# Fitting a minibinder to the antiterminator Rof

Let us begin with a tyrosine. It sits on a loop of our target, the transcriptional antiterminator Rof from Acidithiobacillaceae, and all three helices of our 75-residue binder gathered around it. Structures and binding effects here were all a model's predictions, presumably reasonable guesses but never measured.

The target: MSAPAEPYVPISCALHSELELAAMRRRPLQLQLRNGRSLRGTITDVWTAYGREWLLLAVQSASSRSDYLIDLTQIEGAYAVQS

The starting binder: DSDAEKLIEKIEKVMKTYDIDHPELRELVEELKKVIEALKKAKNASKEEMARAAESIVKALDNVNDRLFDYLQSN

The two are predicted to dock like this:
């Protein structure tokens, strides 16, 4: 039996507010994604398109920077990075 | 239209961060170019066609993100 396609589910107001605050302050954060992955970076942009919200996450690796373009519905949680 | 233009602009910005000297990242740039073409095509689409295009675009971006994640974990 195949699973049906998952409908669009917006993120919670609390999570949305946390993302907006972190973006505004350029604070690094850790994003927990629905697929089990975790990303650490800084939100550099948030916008609306196609009835969805999106963000750009600037992620530093050991030798490079690569940006992610993320649909906000893929985010389960956002946590401040402790120094 | 403006939604498609917004996403195209952001995708182009993301592509500029990828080092194309790496074959894996070059492949991701090529996949993102395909997404841009789909967005350009969707600009003239009906509301139903735009909704289906948006779902396909989200899935393609998720796949690119997964491949990027795997590449960066290996380096």
């Amino acid at each position: 039996m195949s699973a049906p396609a998952e409908p669009y589910v917006p993120i919670s107001c609390a999570l949305h507010s946390e993302l907006e605050l972190a973006a505004m302050r350029r604070r690094p954060l850790q994003l927990q994604l629905r697929n089990g992955r975790s990303l650490r970076g800084t939100i550099t942009d948030v916008w609306t398109a196609y009835g969805r919200e999106w963000l750009l996450l600037a992620v530093q690796s050991a030798s490079s920077r690569s940006d992610y373009l993320i649909d906000l519905t893929q985010i389960e949680g956002a946590y401040a990075v402790q120094s | 239209d403006s939604d498609a233009e917004k996403l195209i602009e952001k995708i182009e910005k993301v592509m500029k961060t990828y080092d194309i000297d790496h074959p894996e990242l070059r492949e991701l740039v090529e996949e993102l170019k395909k997404v841009i073409e789909a967005l350009k095509k969707a600009k003239n689409a009906s509301k139903e066609e735009m909704a289906r295009a948006a779902e396909s675009i989200v899935k393609a971006l998720d796949n690119v993100n997964d491949r990027l994640f795997d590449y960066l974990q290996s380096n």

That tyrosine was the target's Tyr50. Beside it, strands presented Trp47, Trp54 and Leu69, a hydrophobic patch covered by the binder's Leu7. Farther along, the binder hydrogen-bonded to the target's backbone at Asp67, Tyr68 and Leu69, and paired two aspartates with the target's Arg37. Each trial edited the running best, initially this starting binder.

## Ala4 to Leu, Glu12 to Arg, Lys34 to Glu

With these edits introduced, predicted affinity fell sharply. No reliable complex emerged. Ala4, in the first helix, had only grazed the target's Tyr50, and the two charge reversals lay off the interface, so the contacts offered no explanation.

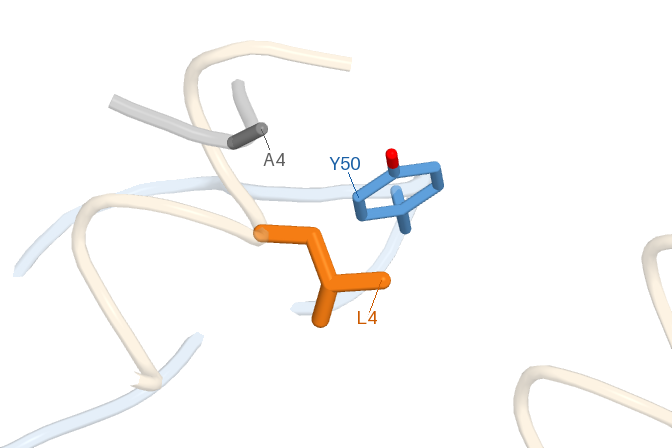
Ala4 to Leu beside the target's Tyr50, with old side chains gray, new ones orange and target residues blue. Each close-up shows one of several predicted models, with close polar atoms joined by dashes; the text goes by what most predictions agree on, which may be fewer bonds.

## Lys33 to Leu, Phe69 to His, Leu72 to Gln

Our calculations indicated that this trio favored complex formation, and it became the running best. In the third helix, His69 kept phenylalanine's packing on the target's Arg37 and Leu39 and added a hydrogen bond to Arg37. Gln72 still lay against the target's Tyr68, but now hydrogen-bonded to it and to the Val59 backbone. Leu33 made no lasting contact. Side chains that both pack and bond plausibly suited this partly polar surface.

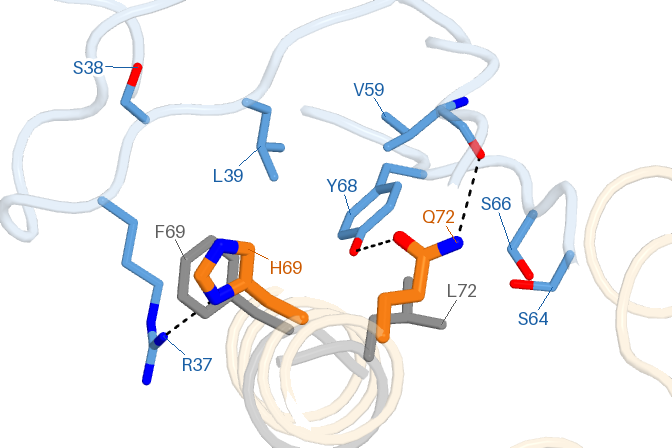
Phe69 to His and Leu72 to Gln near the target's Arg37, Val59 and Tyr68.

## Lys13 to His, Asn65 to Trp, Asp70 to Trp, Gln72 to Ile

This set was a large predicted loss for binding. No dependable pose remained. Lys13 had rested on the target's Leu56, while the other edits removed Asn65's hydrogen bond to the target's Leu69 backbone, Asp70's salt bridge to Arg37 and Gln72's bonding amide. Bulky, hydrophobic replacements probably could not satisfy those partners.

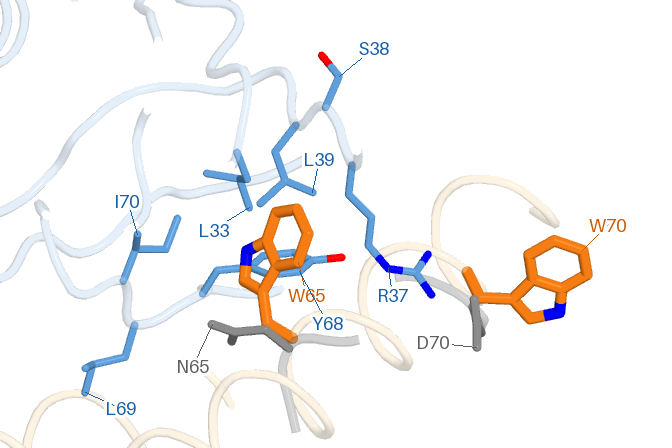
Asn65 to Trp and Asp70 to Trp, overlaid on the earlier pose near the target's Arg37 and Leu69.

## Lys13 to Gln, Lys41 to Ala, Ala54 to Met, Asp62 to Asn

Seemingly, this variant's computed affinity was higher, and all four edits were carried forward. Met54, in the third helix, leaned on the target's Tyr50 as alanine had, perhaps covering more of the ring. Gln13 loosened the contact with the target's Leu56, Asn62 still only brushed its Gln74, and Ala41 stayed off the interface. The contacts left the gain largely unexplained.

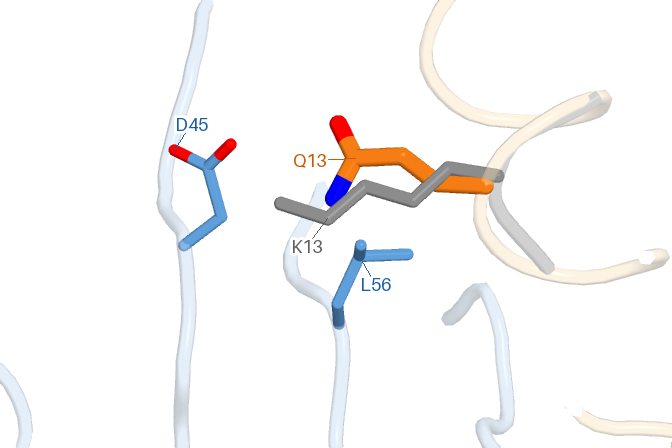
Lys13 to Gln near the target's Asp45 and Leu56.

## Leu39 to Val, Leu61 to Phe, Leu68 to Thr

With these three leucines replaced, modelled affinity dropped steeply. The complex could no longer be placed reliably. Leu39 had rested on the target's Tyr50, Leu61 on Trp54, and Leu68 on Ser66 and Tyr68. Shortening two and enlarging the other may have spoiled a close fit.

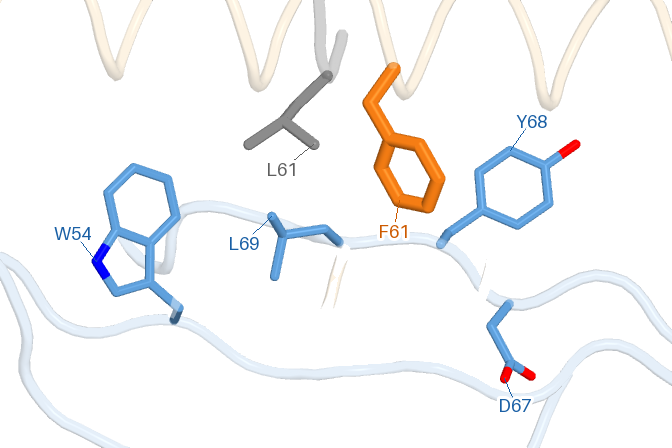
Leu61 to Phe beside the target's Trp54 and Leu69.

## Ala4 to Leu, Glu31 to Asp, Met54 to Leu, His69 to Phe

Our calculations indicated that these edits were about neutral toward complex formation, and they were not kept. Leu4 preserved a backbone hydrogen bond to the target's Tyr50, Leu54 still packed there, and Asp31 had no partner. Phe69 gave up hydrogen bonds to the target's Arg37 and Ser38 backbone but stayed against Arg37 and Leu39, hinting that the ring mattered more than its polarity.

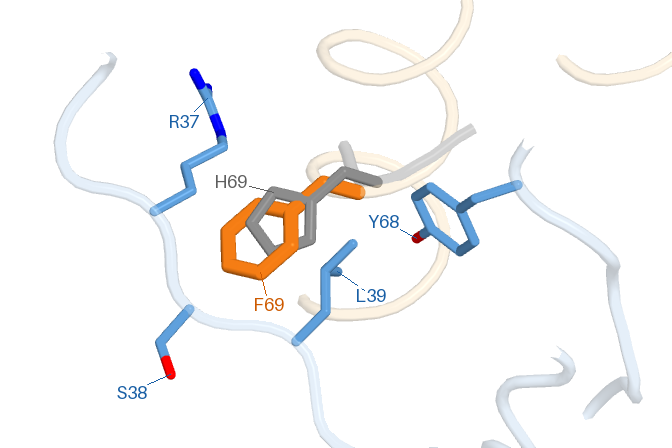
His69 to Phe against the target's Arg37, Ser38 and Leu39.

## Lys6 to Ser, Asn65 to Phe, Asp66 to Ser

This combination was a predicted loss for binding. Ser6 no longer reached the target's Thr48 backbone. Phe65 packed on the target's Tyr68 and Leu69 but lacked asparagine's hydrogen bond. Serine at 66 surrendered both the bond to the target's Asn35 and the salt bridge to Arg37. Extra packing apparently did not repay those polar links.

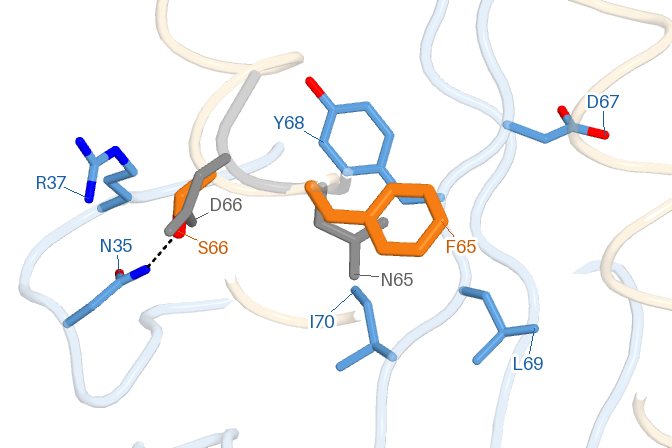
Asn65 to Phe and Asp66 to Ser near the target's Asn35, Arg37 and Leu69.

## Asp3 to Tyr, Val58 to Tyr, Leu68 to Ser, Asp70 to Gln

This variant's predicted affinity was far below that of the running best. No convincing pose appeared. Asp3 had bonded to the target's Tyr50 backbone and Val58 had nestled against Arg52, where tyrosines may have been too large. Ser68 offered less surface to the target's Tyr68, and Gln70 had no charge for Arg37.

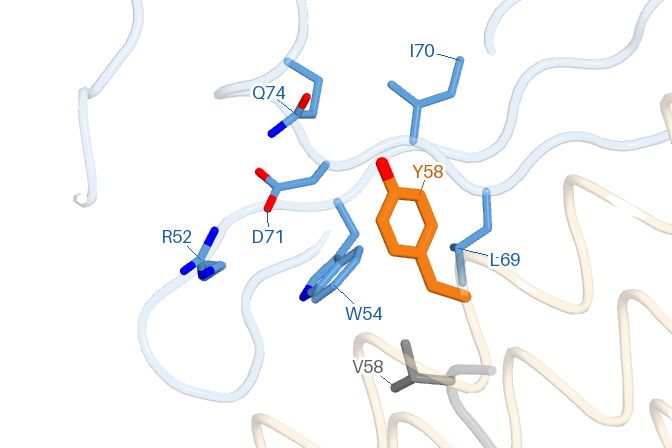
Val58 to Tyr near the target's Arg52 and Trp54.

## Ala4 to Val, Leu39 to Pro, Asn65 to Met, Asn75 to Met

With these edits in place, computed affinity fell a long way. The binder shifted: Val4 packed on the target's Tyr50, but Pro39, in the second helix, and Leu7 both left it. Met65 lay along the target's Ser66 to Tyr68 without bonding to Leu69, and terminal Met75 touched nothing steadily. Two anchors seemed to have loosened together.

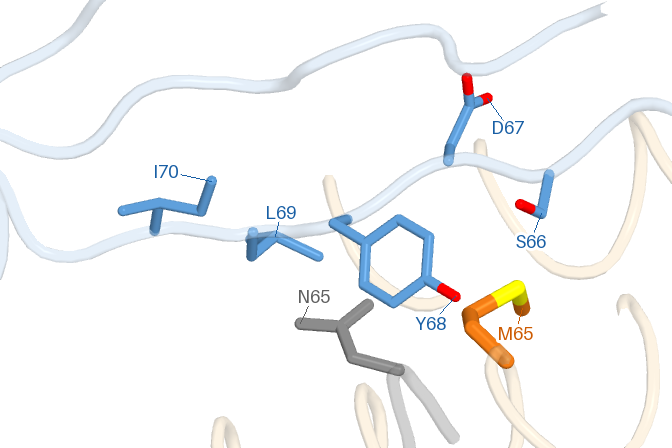
Asn65 to Met along the target's Ser66 to Ile70.

## Leu7 to Tyr, Gln13 to Leu, Asn65 to Trp, His69 to Phe

Our calculations indicated that this set strongly disfavored complex formation. It yielded no trustworthy pose. Phe69 had been tolerated before and Gln13 was peripheral, so suspicion fell on Tyr7, perhaps crowding the target's tryptophans, and Trp65, replacing the amide bonded to the target's Leu69 backbone.

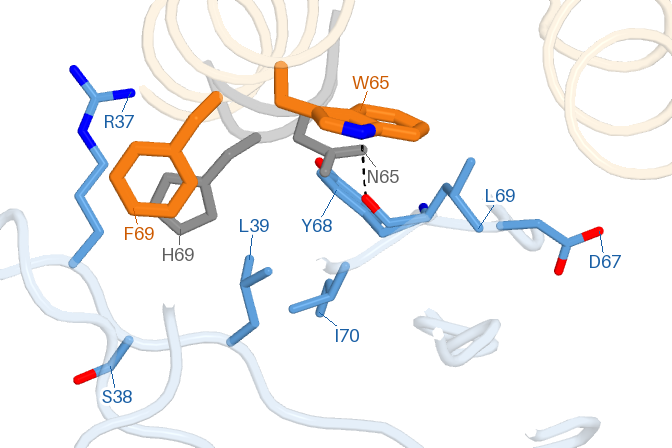
His69 to Phe and Asn65 to Trp near the target's Arg37, Tyr68 and Leu69.

## Lys6 to Glu, Asp70 to Ile, Gln72 to Phe

These edits were a modelled loss for binding. Glu6 packed on the target's Trp47 but dropped the bond to the Thr48 backbone. Ile70 touched the target's Arg37 without pairing with its charge. Phe72 met the target's Ser61 and Ser66, forfeiting hydrogen bonds to Val59, Ser64 and Tyr68. Again, packing seemed a poor substitute.

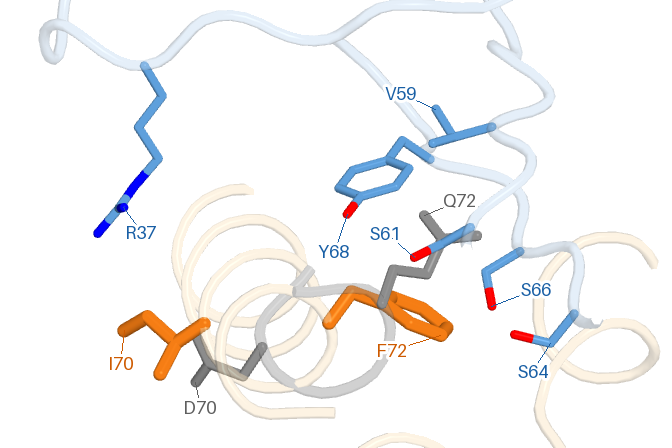
Gln72 to Phe and Asp70 to Ile near the target's Arg37, Ser64 and Tyr68.

## Lys10 to Leu, Tyr18 to Asn, Asp66 to Tyr

Here the predicted affinity was much lower than that of the running best. Leu10 kept contact with the target's Trp47 but lost the salt bridge to Asp45, which Lys6 took over. Asn18, in a loop, still bonded to the target's Asp67 backbone. Tyr66 merely packed on the target's Asn35 and Arg37. Removing both charges may have been the main cost.

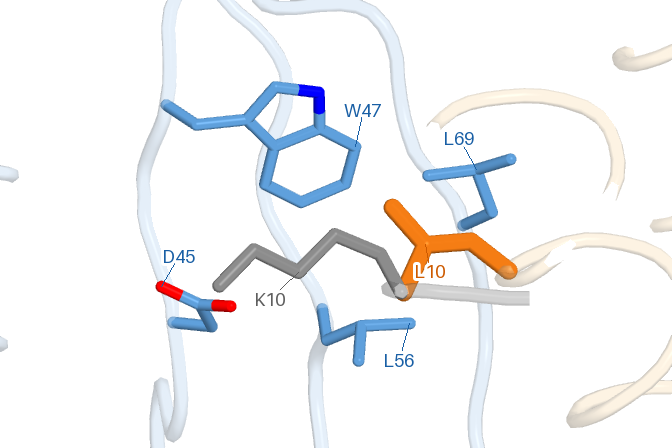
Lys10 to Leu near the target's Asp45, Trp47 and Leu69.

## Asp3 to Glu, Lys10 to Val, Gln72 to Ala

With these substitutions, expected affinity fell sharply. Glu3 still packed on the target's Ala49 and Tyr50 but missed the backbone hydrogen bond, perhaps being too long. Val10 touched the target's Trp47 and Leu56, again leaving Asp45 to Lys6. Ala72 lost all of glutamine's contacts.

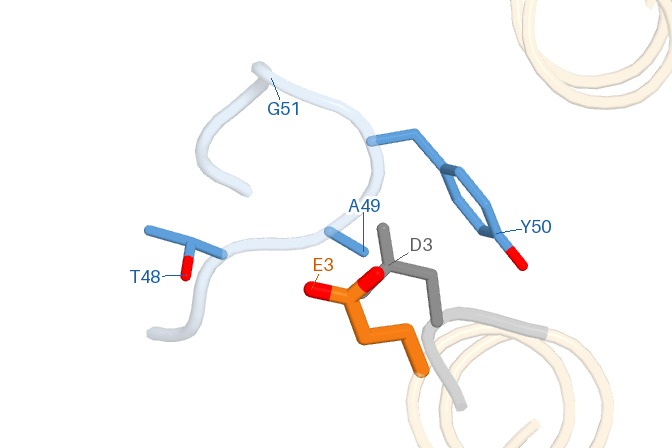
Asp3 to Glu beside the target's Ala49 and Tyr50.

## Asp3 to Ala, Leu7 to Pro, Leu68 to Val

Our calculations indicated that this trio heavily disfavored complex formation. No pose was credible. Alanine's side chain could not bond to the target's Tyr50 backbone, proline may have distorted the first helix over the tryptophans, and valine had less reach toward the target's Tyr68.

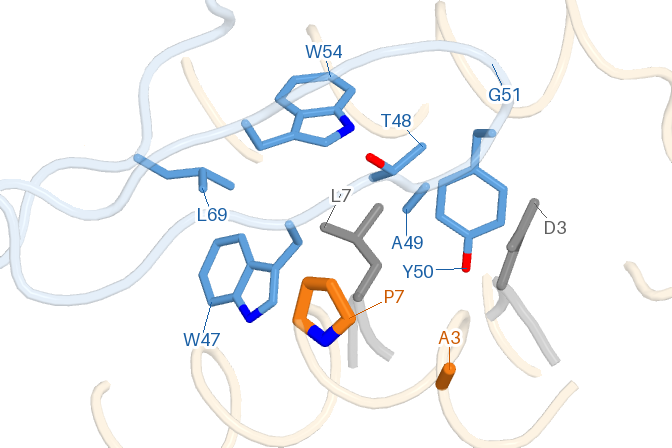
Leu7 to Pro and Asp3 to Ala near the target's Trp47, Tyr50 and Trp54.

## Asp3 to Gly, Leu7 to Glu, Tyr18 to Asn, Asn65 to Arg

Together these were a large predicted loss for binding. The complex did not settle. Glu7 would put a charge on the target's hydrophobic patch, a plausible culprit. But Gly3 and Arg65 also replaced side chains bonded to the target's backbone, and Asn18 removed a ring from its Ser66.

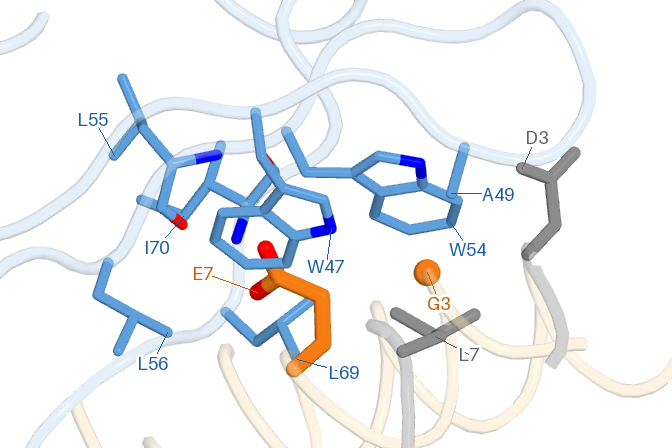
Leu7 to Glu and Asp3 to Gly, overlaid on the earlier pose near the target's Trp47 and Trp54.

## Arg52 to Lys, Glu55 to Pro, His69 to Trp, Tyr71 to Trp

Seemingly, this variant's computed affinity matched that of the running best, which stayed in place. Trp69 lost the hydrogen bond to the target's Arg37 but kept the packing and the bonds to the Ser38 and Tyr68 backbones, so a third kind of ring fitted. Lys52, Pro55 and Trp71 made no lasting target contact, perhaps explaining why even proline was tolerated.

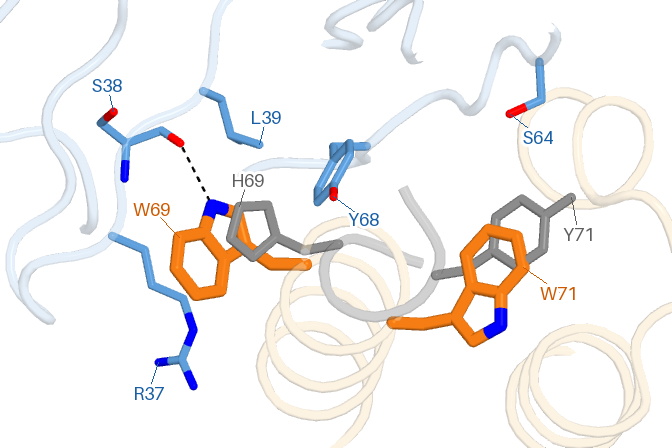
His69 to Trp and Tyr71 to Trp near the target's Arg37, Leu39 and Ser64.

## Lys6 to Pro, Leu7 to Ile, Ile11 to Glu

With these first-helix edits introduced, predicted affinity plunged. No reliable arrangement was found. Pro6 removed the amine bonded to the target's Thr48 backbone, Ile7 reshaped the contact with the tryptophans, and Glu11 brought charge near the target's Leu69. Any of them could have been responsible.

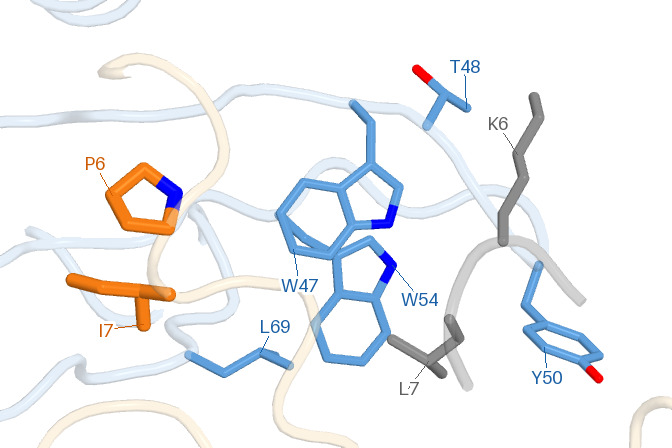
Leu7 to Ile and Lys6 to Pro, overlaid on the earlier pose near the target's Trp47 and Thr48.

## Asp3 to Met, Lys10 to Val, Val58 to His

Our calculations indicated that these edits strongly disfavored complex formation. The pose was again uncertain. Met3 and Val10 removed the polar groups paired with the target's Tyr50 backbone and Asp45, while His58 may have crowded the target's Arg52.

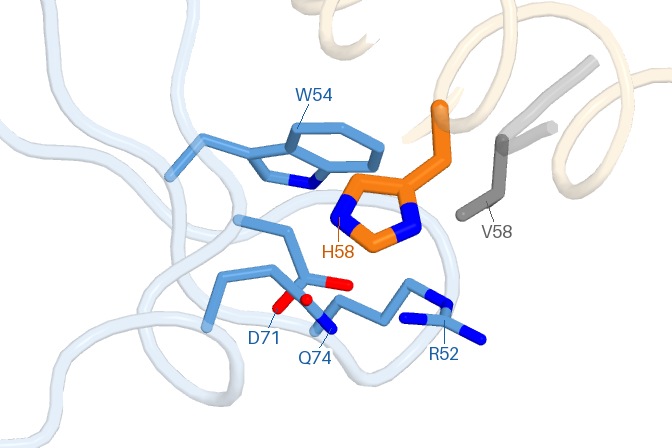
Val58 to His, overlaid on the earlier pose near the target's Arg52 and Trp54.

## What this target wants

The best design came from the fourth trial. It carried Gln13, Leu33, Ala41, Met54, Asn62, His69 and Gln72, and was predicted to bind better than the start, with a confidently modelled interface.

Its sequence: DSDAEKLIEKIEQVMKTYDIDHPELRELVEELLKVIEALKAAKNASKEEMARAMESIVKALNNVNDRLHDYQQSN

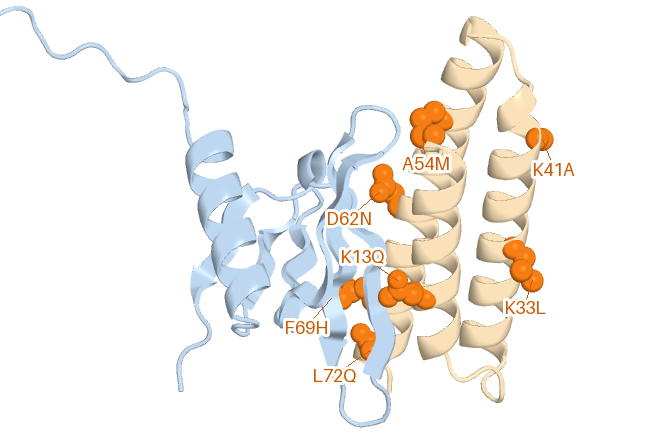
The final complex, target pale blue and binder pale orange, with side chains changed from the start as orange spheres.

Because edits always came in groups, each position's role remains an inference. The predictions favor keeping the binder's Leu7 on the target's tryptophan patch, Leu61 on Trp54, Leu68 on Tyr68 and compact Val58 by Arg52. Around the target's Tyr50, they favor Leu39 and either methionine or leucine at 54. Position 69 accepted histidine, phenylalanine or tryptophan against the target's Arg37 and Leu39.

They also favor specific polar partners: the binder's Asp3, Lys6 and Asn65 for the target's backbone, Lys10 for Asp45, Asp66 and Asp70 for Arg37, and Gln72 for Val59, Ser64 and Tyr68. They argue against resizing the packed leucines, placing charge or proline at the hydrophobic patch, and trading those polar partners for hydrophobic bulk.